Side-chain swaps in a minibinder against PemK

This site on the growth inhibitor PemK, from Alphaproteobacteria, poses a mixed chemical problem. It consists mostly of loops, where prolines and aromatic rings lie among charged side chains and exposed backbone. A binder has to cover the nonpolar surface while giving partners to the polar groups it shields from water.

Target sequence: MAIPPPRNGAVIRYAYLWREEKERGLIEARKDRPAAVVLAHKDAATGRIVTFVLPITHSPPADLSVVVEIPADAKAHLGLDGERSWIVCDEINRFSWPGYDLRPIPGARPARWEYGMLPRGLYEQAKALFLDCRKRGRAKVADRD

Starting minibinder, 89 residues: MSKLEKKRKKELESLIKEFEKLLKEFKKAIKKGDKKRAEIAFQYKELIEELKEVVEDADYSDEEDYENLKSGLEGLIDHVKVHIEKAKQ

Structure prediction before any mutation:
């Protein structure tokens, strides 16, 4: 039995590879972080679930036009720390679920693979911003398979 | 621990041992100089080491805790088998 794929809007623990890191020649993420699932869908050719995730960071972004801040109450509901966080929407990692970069949620009982769900409005905002960045040629996809 | 709890724990430990065996197979299948696959093996190793701790600390009287870990380990076993086959090509 495989780990069930997350629903769109789930927040997972994932070793996300930043665009900047990939451009410097890194092939592995420096650390894991929360990541928001934009889309998980079954690839008919392989039968595997292809998953797209946006990174969540505490680093204040230089360009606020490509990020969505996660409100404190949403962070508390997800069990994330109290530090300000942003969903970065001008880059995305693509991988086959469950993937070697997936990590279990620390200390969770029962054991689980996701923190929880983004509020629907926040998810739709992040998804729309990512799609807008893609339309303008500013979004990059990193393939982690 | 009850008989059921001991059975559940031993099953998960067996899945961990199976995954570790497969990870050794994956490492042997990696061609010399294949840095990408070497990094994949490193990530699998980091993951299984975390899962060992989670399996040790699990509540085996809780069916959901046991089932989530079992399905996770089974999924990773299937995932690494795919990478073994790719490495042999």
């Amino acid at each position: 039995m495989a780990i069930p794929p997350p629903r769109n809007g789930a927040v997972i623990r994932y070793a996300y590879l930043w665009r900047e890191e990939k451009e410097r020649g890194l092939i592995e993420a420096r650390k894991d972080r929360p990541a928001a699932v934009v889309l998980a869908h079954k690839d008919a050719a392989t039968g595997r679930i292809v998953t797209f995730v946006l990174p969540i960071t505490h680093s204040p972004p230089a360009d606020l036009s490509v990020v969505v801040e996660i409100p404190a109450d949403a962070k508390a509901h997800l069990g994330l720390d109290g530090e300000r966080s942003w969903i970065v929407c001008d880059e995305i990692n693509r991988f086959s679920w469950p993937g070697y970069d997936l990590r279990p949620i620390p200390g969770a009982r029962p054991a689980r693979w996701e923190y929880g769900m983004l509020p629907r409005g926040l998810y739709e905002q992040a998804k729309a911003l990512f799609l807008d960045c893609r339309k303008r040629g500013r979004a990059k996809v990193a393939d982690r398979d | 621990m009850s008989k059921l709890e001991k059975k559940r724990k031993k099953e998960l430990e067996s899945l961990i041992k199976e995954f570790e065996k497969l990870l050794k197979e994956f490492k042997k299948a990696i061609k010399k100089g294949d840095k990408k696959r070497a990094e994949i093996a490193f990530q699998y190793k980091e993951l299984i080491e975390e899962l060992k701790e989670v399996v040790e600390d699990a509540d085996y009287s809780d069916e959901e805790d046991y089932e989530n870990l079992k399905s996770g380990l089974e999924g990773l076993i299937d995932h690494v088998k795919v990478h073994i086959e790719k490495a042999k090509q």

All structures and effects on binding here come from computation, not experiment. Each step makes one or more swaps in the incumbent, the best binder so far, which meets the target through helices 2 and 3.

1. It seems that the variant with glutamate in place of Asp65 binds less strongly than the starting design, as modelled. On helix 3, the aspartate forms a salt bridge with target Arg109, rests against Pro110 and hydrogen-bonds to the Ala111 backbone. Glutamate keeps the charge but may be too long, although its placement is too uncertain to tell.

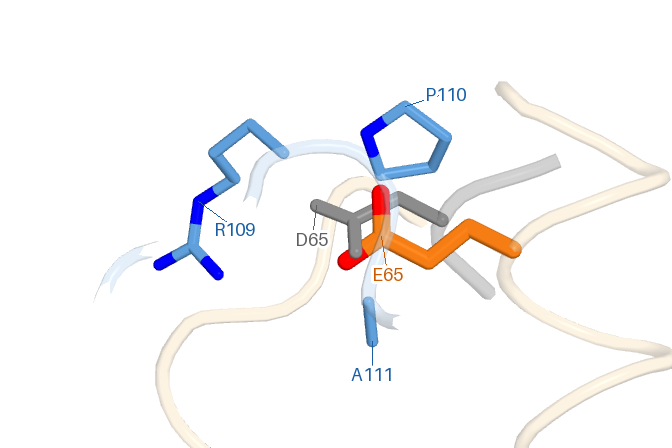
Glutamate (orange) in place of Asp65 (gray), with target Arg109, Pro110 and Ala111 in blue. Dashes in these pictures mark polar contacts in a single prediction; only those that persist from model to model count as bonds in the text.

2. Tyrosine in place of Gly72 appears to improve predicted binding. The helix 3 glycine hardly reaches target Ile3 and Trp113. Tyrosine packs against both, along with Pro98 and Leu102, and hydrogen-bonds to the Leu102 backbone, probably filling a vacant nonpolar hollow. The swap is carried forward.

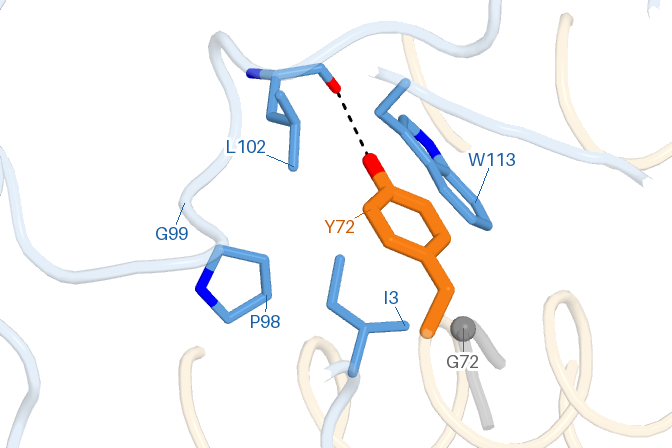
Tyrosine in place of Gly72, with target Ile3, Pro98, Leu102 and Trp113.

3. Threonine in place of Asp62 is worth a look, because it impairs predicted binding. This loop aspartate only grazes target Pro110, and threonine makes no lasting contact. Binder Asn68 loses its packing on target Ala111, but the contacts offer little further explanation.

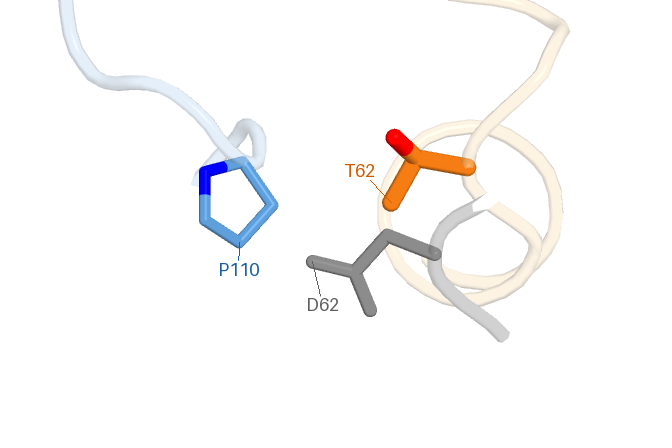
Threonine in place of Asp62, with target Pro110.

4. Consider lysine in place of Gln43 with glutamine in place of His79. Predicted affinity is raised relative to the incumbent. On helix 2, position 43 stays against target Tyr100 and trades a hydrogen bond to Arg103 for a salt bridge with Asp101, despite the nearby positive Arg144. On helix 3, glutamine extends hydrogen bonding from the backbone of target Ser96 to those of Trp97 and Gly99. Both swaps are kept, and their contributions cannot be separated.

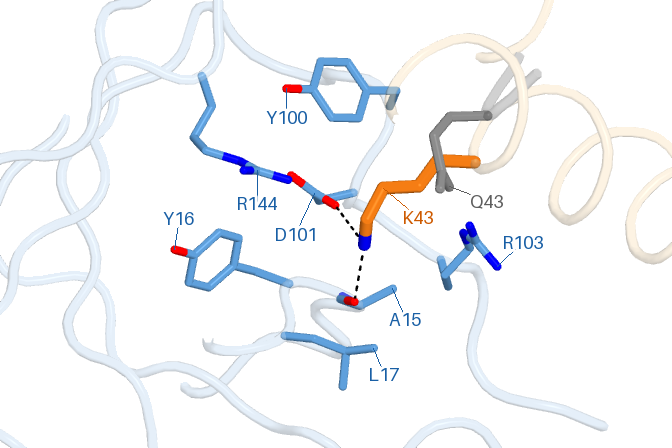
Lysine in place of Gln43, with target Tyr100, Asp101, Arg103 and Arg144.

5. When you put methionine in place of Leu76, predicted affinity holds. This helix 3 position adds target Gly99 to its contact with Pro98, while binder Tyr72 exchanges target Pro98 for Leu102. Packing seems merely redistributed, and leucine stays.

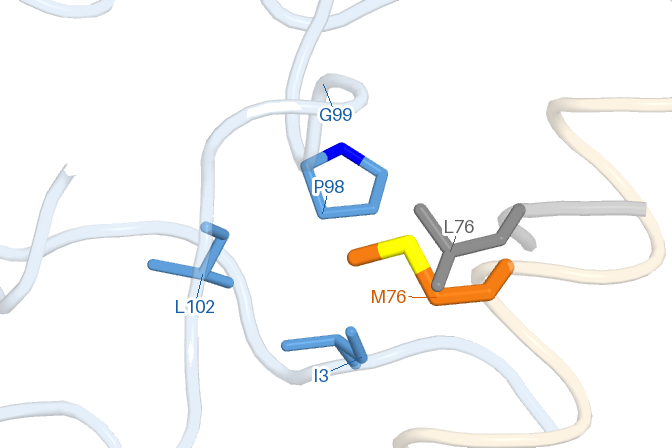
Methionine in place of Leu76, with target Pro98, Gly99 and Leu102.

6. For the variant with arginine in place of Ile40, we'd expect weaker binding than the incumbent's. Arginine keeps this helix 2 contact with target Tyr100 and adds a hydrogen bond to the Asp145 backbone. However, binder Lys43 loses its salt bridge and binder Gln79 its bond to target Trp97, which may outweigh the gain.

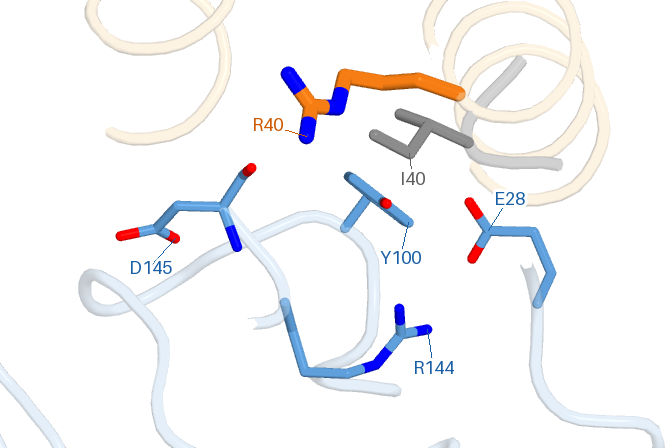
Arginine in place of Ile40, with target Tyr100 and Asp145.

7. With phenylalanine in place of Leu51 and tyrosine in place of Asp65, the modelled binder seems to bind less strongly than the incumbent. Position 51, on helix 2, moves from target Pro104 to Trp113. Tyrosine retains target Pro110 and Ala111 but forfeits the salt bridge with Arg109, which pairs with binder Asp57 instead. Either swap could be responsible.

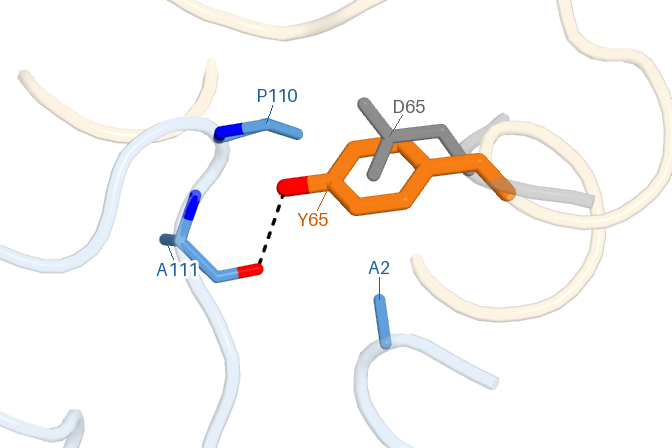
Tyrosine in place of Asp65, with target Pro110 and Ala111 and the old binder laid onto the new pose.

8. Arginine in place of Lys36 appears to leave predicted binding unchanged. The helix 2 lysine only brushes target Asp143 and Asp145. Arginine hydrogen-bonds to the Asp143 backbone but approaches target Arg144, so repulsion may cancel the benefit. Lysine stays.

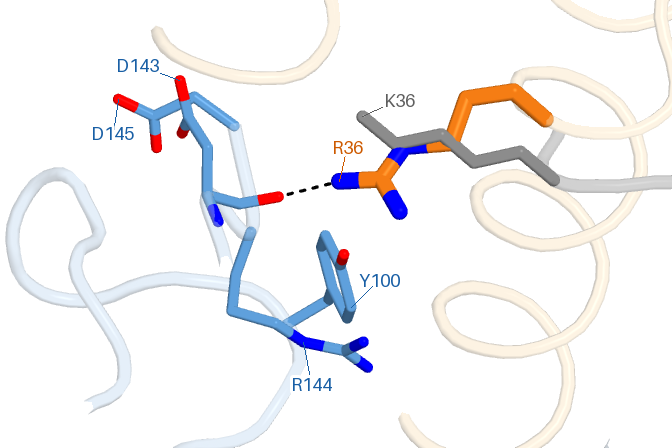
Arginine in place of Lys36, with target Asp143, Arg144 and Asp145.

9. Glycine in place of Tyr72 is worth a look, because it greatly impairs predicted binding. The reversal removes packing against target Ile3, Pro98, Pro104 and Trp113, along with the bond to the Leu102 backbone. This supports the idea from step 2 that the ring fills a hollow.

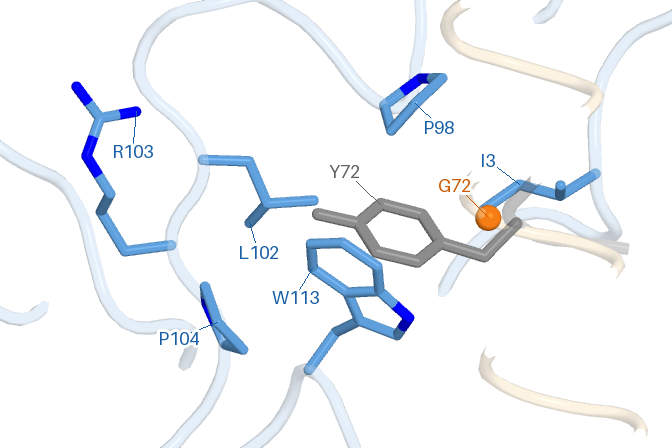
Glycine in place of Tyr72, with target Ile3, Pro98, Leu102, Pro104 and Trp113.

10. Consider glutamine in place of Glu50. Relative to the incumbent, computed affinity is lowered. From helix 2, glutamate forms salt bridges with target Arg13 and Arg103, whereas glutamine only rests on Pro104. The two are similar in size, which points to charge as the useful property.

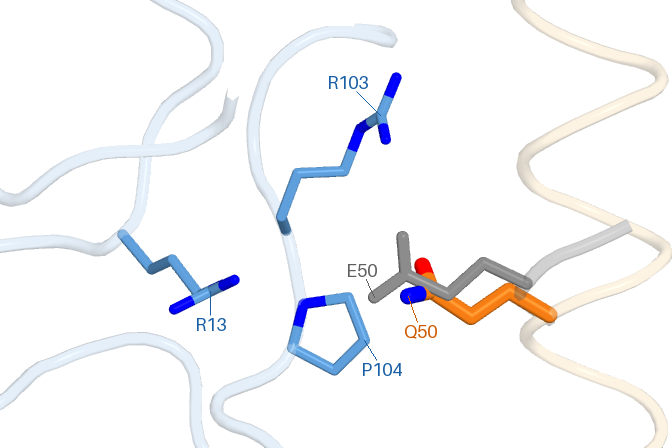
Glutamine in place of Glu50, with target Arg13, Arg103 and Pro104.

11. When you put phenylalanine in place of Glu50, predicted affinity falls sharply. No reliable bound arrangement emerges, so the new contacts are unknown. Plausibly, the ring deprives the target arginines of their countercharge and also adds awkward bulk.

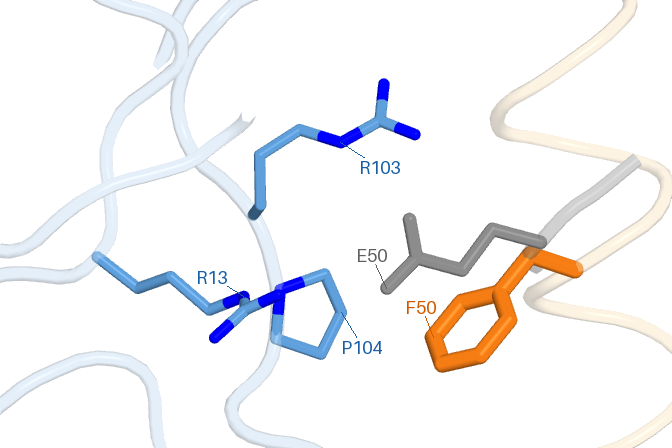
Phenylalanine in place of Glu50, with target Arg13, Arg103 and Pro104.

12. For tyrosine in place of Asp65 with leucine in place of Gln79, we'd expect binding on par with the incumbent's. Tyrosine again gives up the salt bridge to target Arg109, while leucine replaces backbone hydrogen bonds with packing on target Ser96 and Pro98. The binder shifts, and new packing elsewhere may compensate for the lost polar contacts. Neither swap is kept.

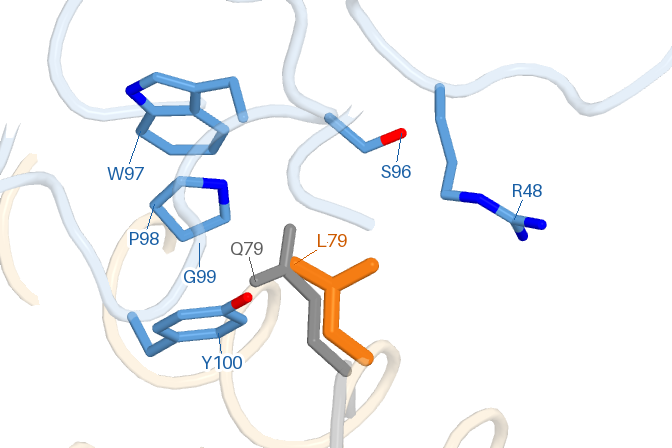
Leucine in place of Gln79, with target Ser96, Trp97, Pro98 and Gly99.

13. It seems that the variant with tryptophan in place of Asp57 binds far less strongly than the incumbent, as modelled. Either residue hydrogen-bonds to target Arg109 through the helix 2 backbone, so the direct contacts do not explain the drop. Removing a negative charge near that arginine may contribute.

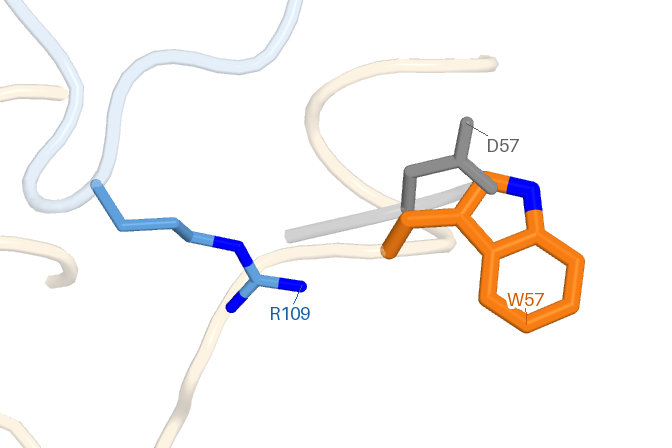
Tryptophan in place of Asp57, with target Arg109.

14. Glutamine in place of Asp65 appears to impair predicted binding. The neutral amide still touches target Pro110 but loses the Arg109 salt bridge and the Ala111 backbone bond. Binder Asn68 also loses its bond to that backbone. Together with step 1, this suggests that both short reach and charge suit this arrangement.

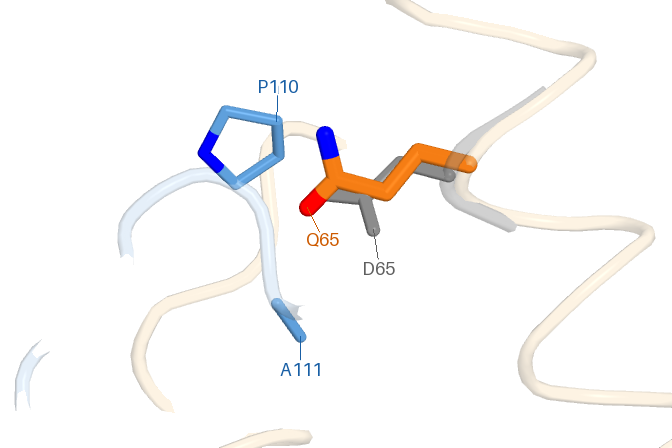
Glutamine in place of Asp65, with target Pro110 and Ala111 and the old binder laid onto the new pose.

15. Tryptophan in place of Ala58 with valine in place of Asp65 is worth a look, because the pair severely impairs predicted binding. The loop alanine scarcely meets target Arg109, while tryptophan lies against Ala111. Valine cannot reproduce the aspartate's polar bonds, and binder Glu64, Asn68 and Leu69 lose contacts with the same target loop. That wider loosening may explain the result, though neither swap can be singled out.

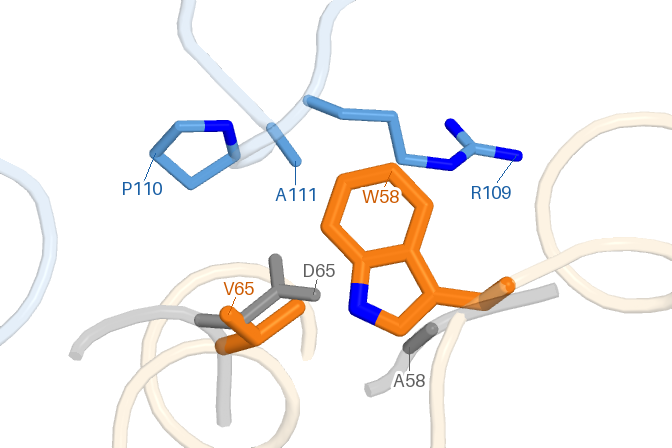
Tryptophan in place of Ala58 and valine in place of Asp65, with target Arg109, Pro110 and Ala111.

16. Consider tyrosine in place of Leu76. Predicted affinity is raised far above the incumbent's. Leucine packs only against target Pro98, whereas tyrosine also packs against Trp113 and hydrogen-bonds to both Trp113 and the Leu102 backbone. A ring with a polar tip probably supplies what methionine could not. The gain comes even though binder Asp65 loses its salt bridge and hydrogen bond, and the swap is carried forward.

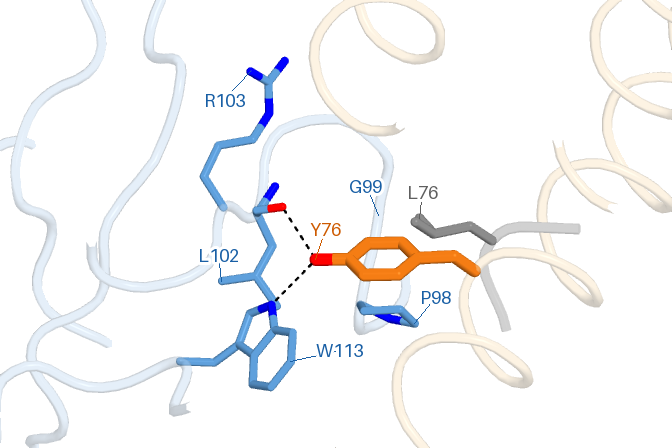
Tyrosine in place of Leu76, with target Pro98, Leu102 and Trp113.

17. When you put aspartate in place of Ser71, predicted affinity holds. The helix 3 serine skims the target's N-terminus, and aspartate settles against Met1 there. Touching a potentially mobile chain end may be worth little, and serine stays.

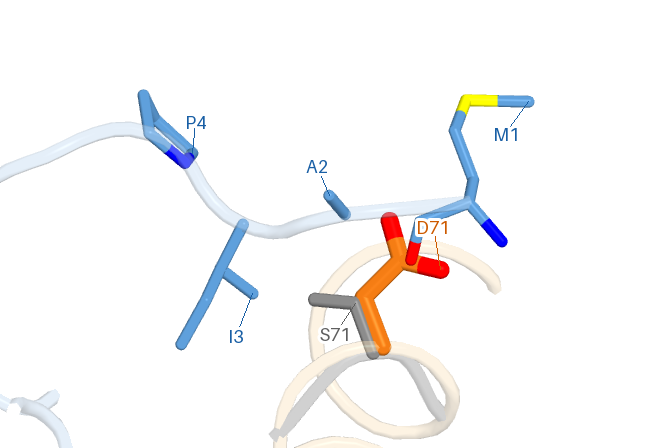
Aspartate in place of Ser71, with target Met1, Ala2, Ile3 and Pro4.

18. For tyrosine in place of Glu39 with asparagine in place of Gly75, we'd expect binding to match the incumbent's. On helix 2, glutamate lies against target Ile27 and Glu28. Tyrosine packs against target Glu28 and Tyr100 and hydrogen-bonds to Asp101, Arg144 and the Ala29 backbone. On helix 3, where glycine made little contact, asparagine reaches target Ile3, Pro98 and the Met1 backbone. Binder Lys43 loses its salt bridge, perhaps offsetting these additions, and neither swap is kept.

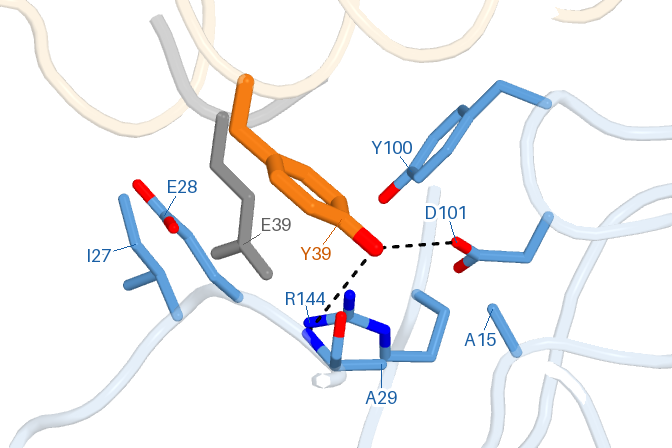
Tyrosine in place of Glu39, with target Glu28, Ala29, Tyr100, Asp101 and Arg144.

19. With glycine in place of Tyr72 and leucine in place of Gly75, the modelled binder seems to bind far less strongly than the incumbent. Tyrosine here covers target Ile3, Pro4, Trp97 and Trp113, and glycine gives up that packing. Leucine adds contact with target Ile3 and Pro98 but apparently cannot stand in for the ring, whose removal alone is costly in step 9.

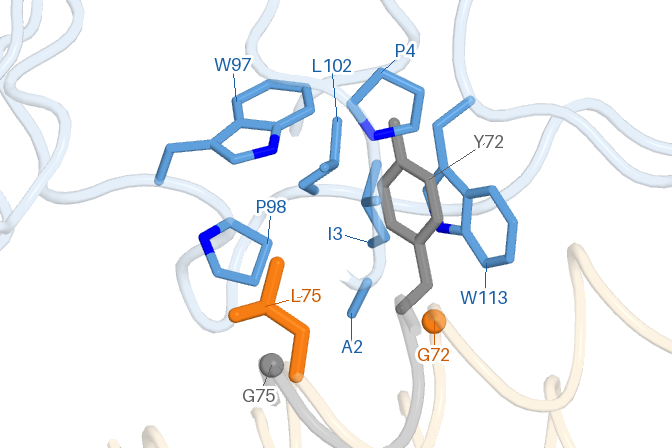
Glycine in place of Tyr72 and leucine in place of Gly75, with target Ile3, Pro4, Trp97, Pro98 and Trp113.

The best design overall is the incumbent from step 16, carrying Lys43, Tyr72, Tyr76 and Gln79. It is predicted to bind far better than the start, and its interface is modelled with confidence.

Final sequence: MSKLEKKRKKELESLIKEFEKLLKEFKKAIKKGDKKRAEIAFKYKELIEELKEVVEDADYSDEEDYENLKSYLEGYIDQVKVHIEKAKQ

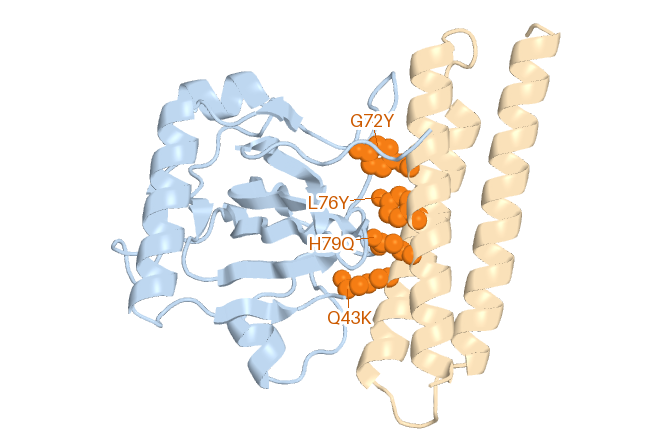
The final complex, with the target pale blue, the binder pale orange and side chains that differ from the start as orange spheres.

Above all, the predictions favor tyrosines at binder positions 72 and 76. Their rings cover the target surface around Ile3, Pro98 and Trp113, while position 76 also supplies hydrogen bonds. They also favor an acid at binder position 50, facing target Arg13 and Arg103. Binder Lys43 and Gln79 are favored as a pair, one meeting target Asp101 and the other the backbone from Ser96 to Gly99. At binder position 40, isoleucine fares better than arginine against target Tyr100.

The predictions argue against emptying position 72, putting a large aromatic at 50 or 57, or replacing binder Asp62 with threonine. Aspartate is the safest tested choice at 65, although its polar contacts are absent from the final model. Added contacts at the rim bring no predicted gain in these steps, so check whether a new bond displaces an existing salt bridge before counting on it.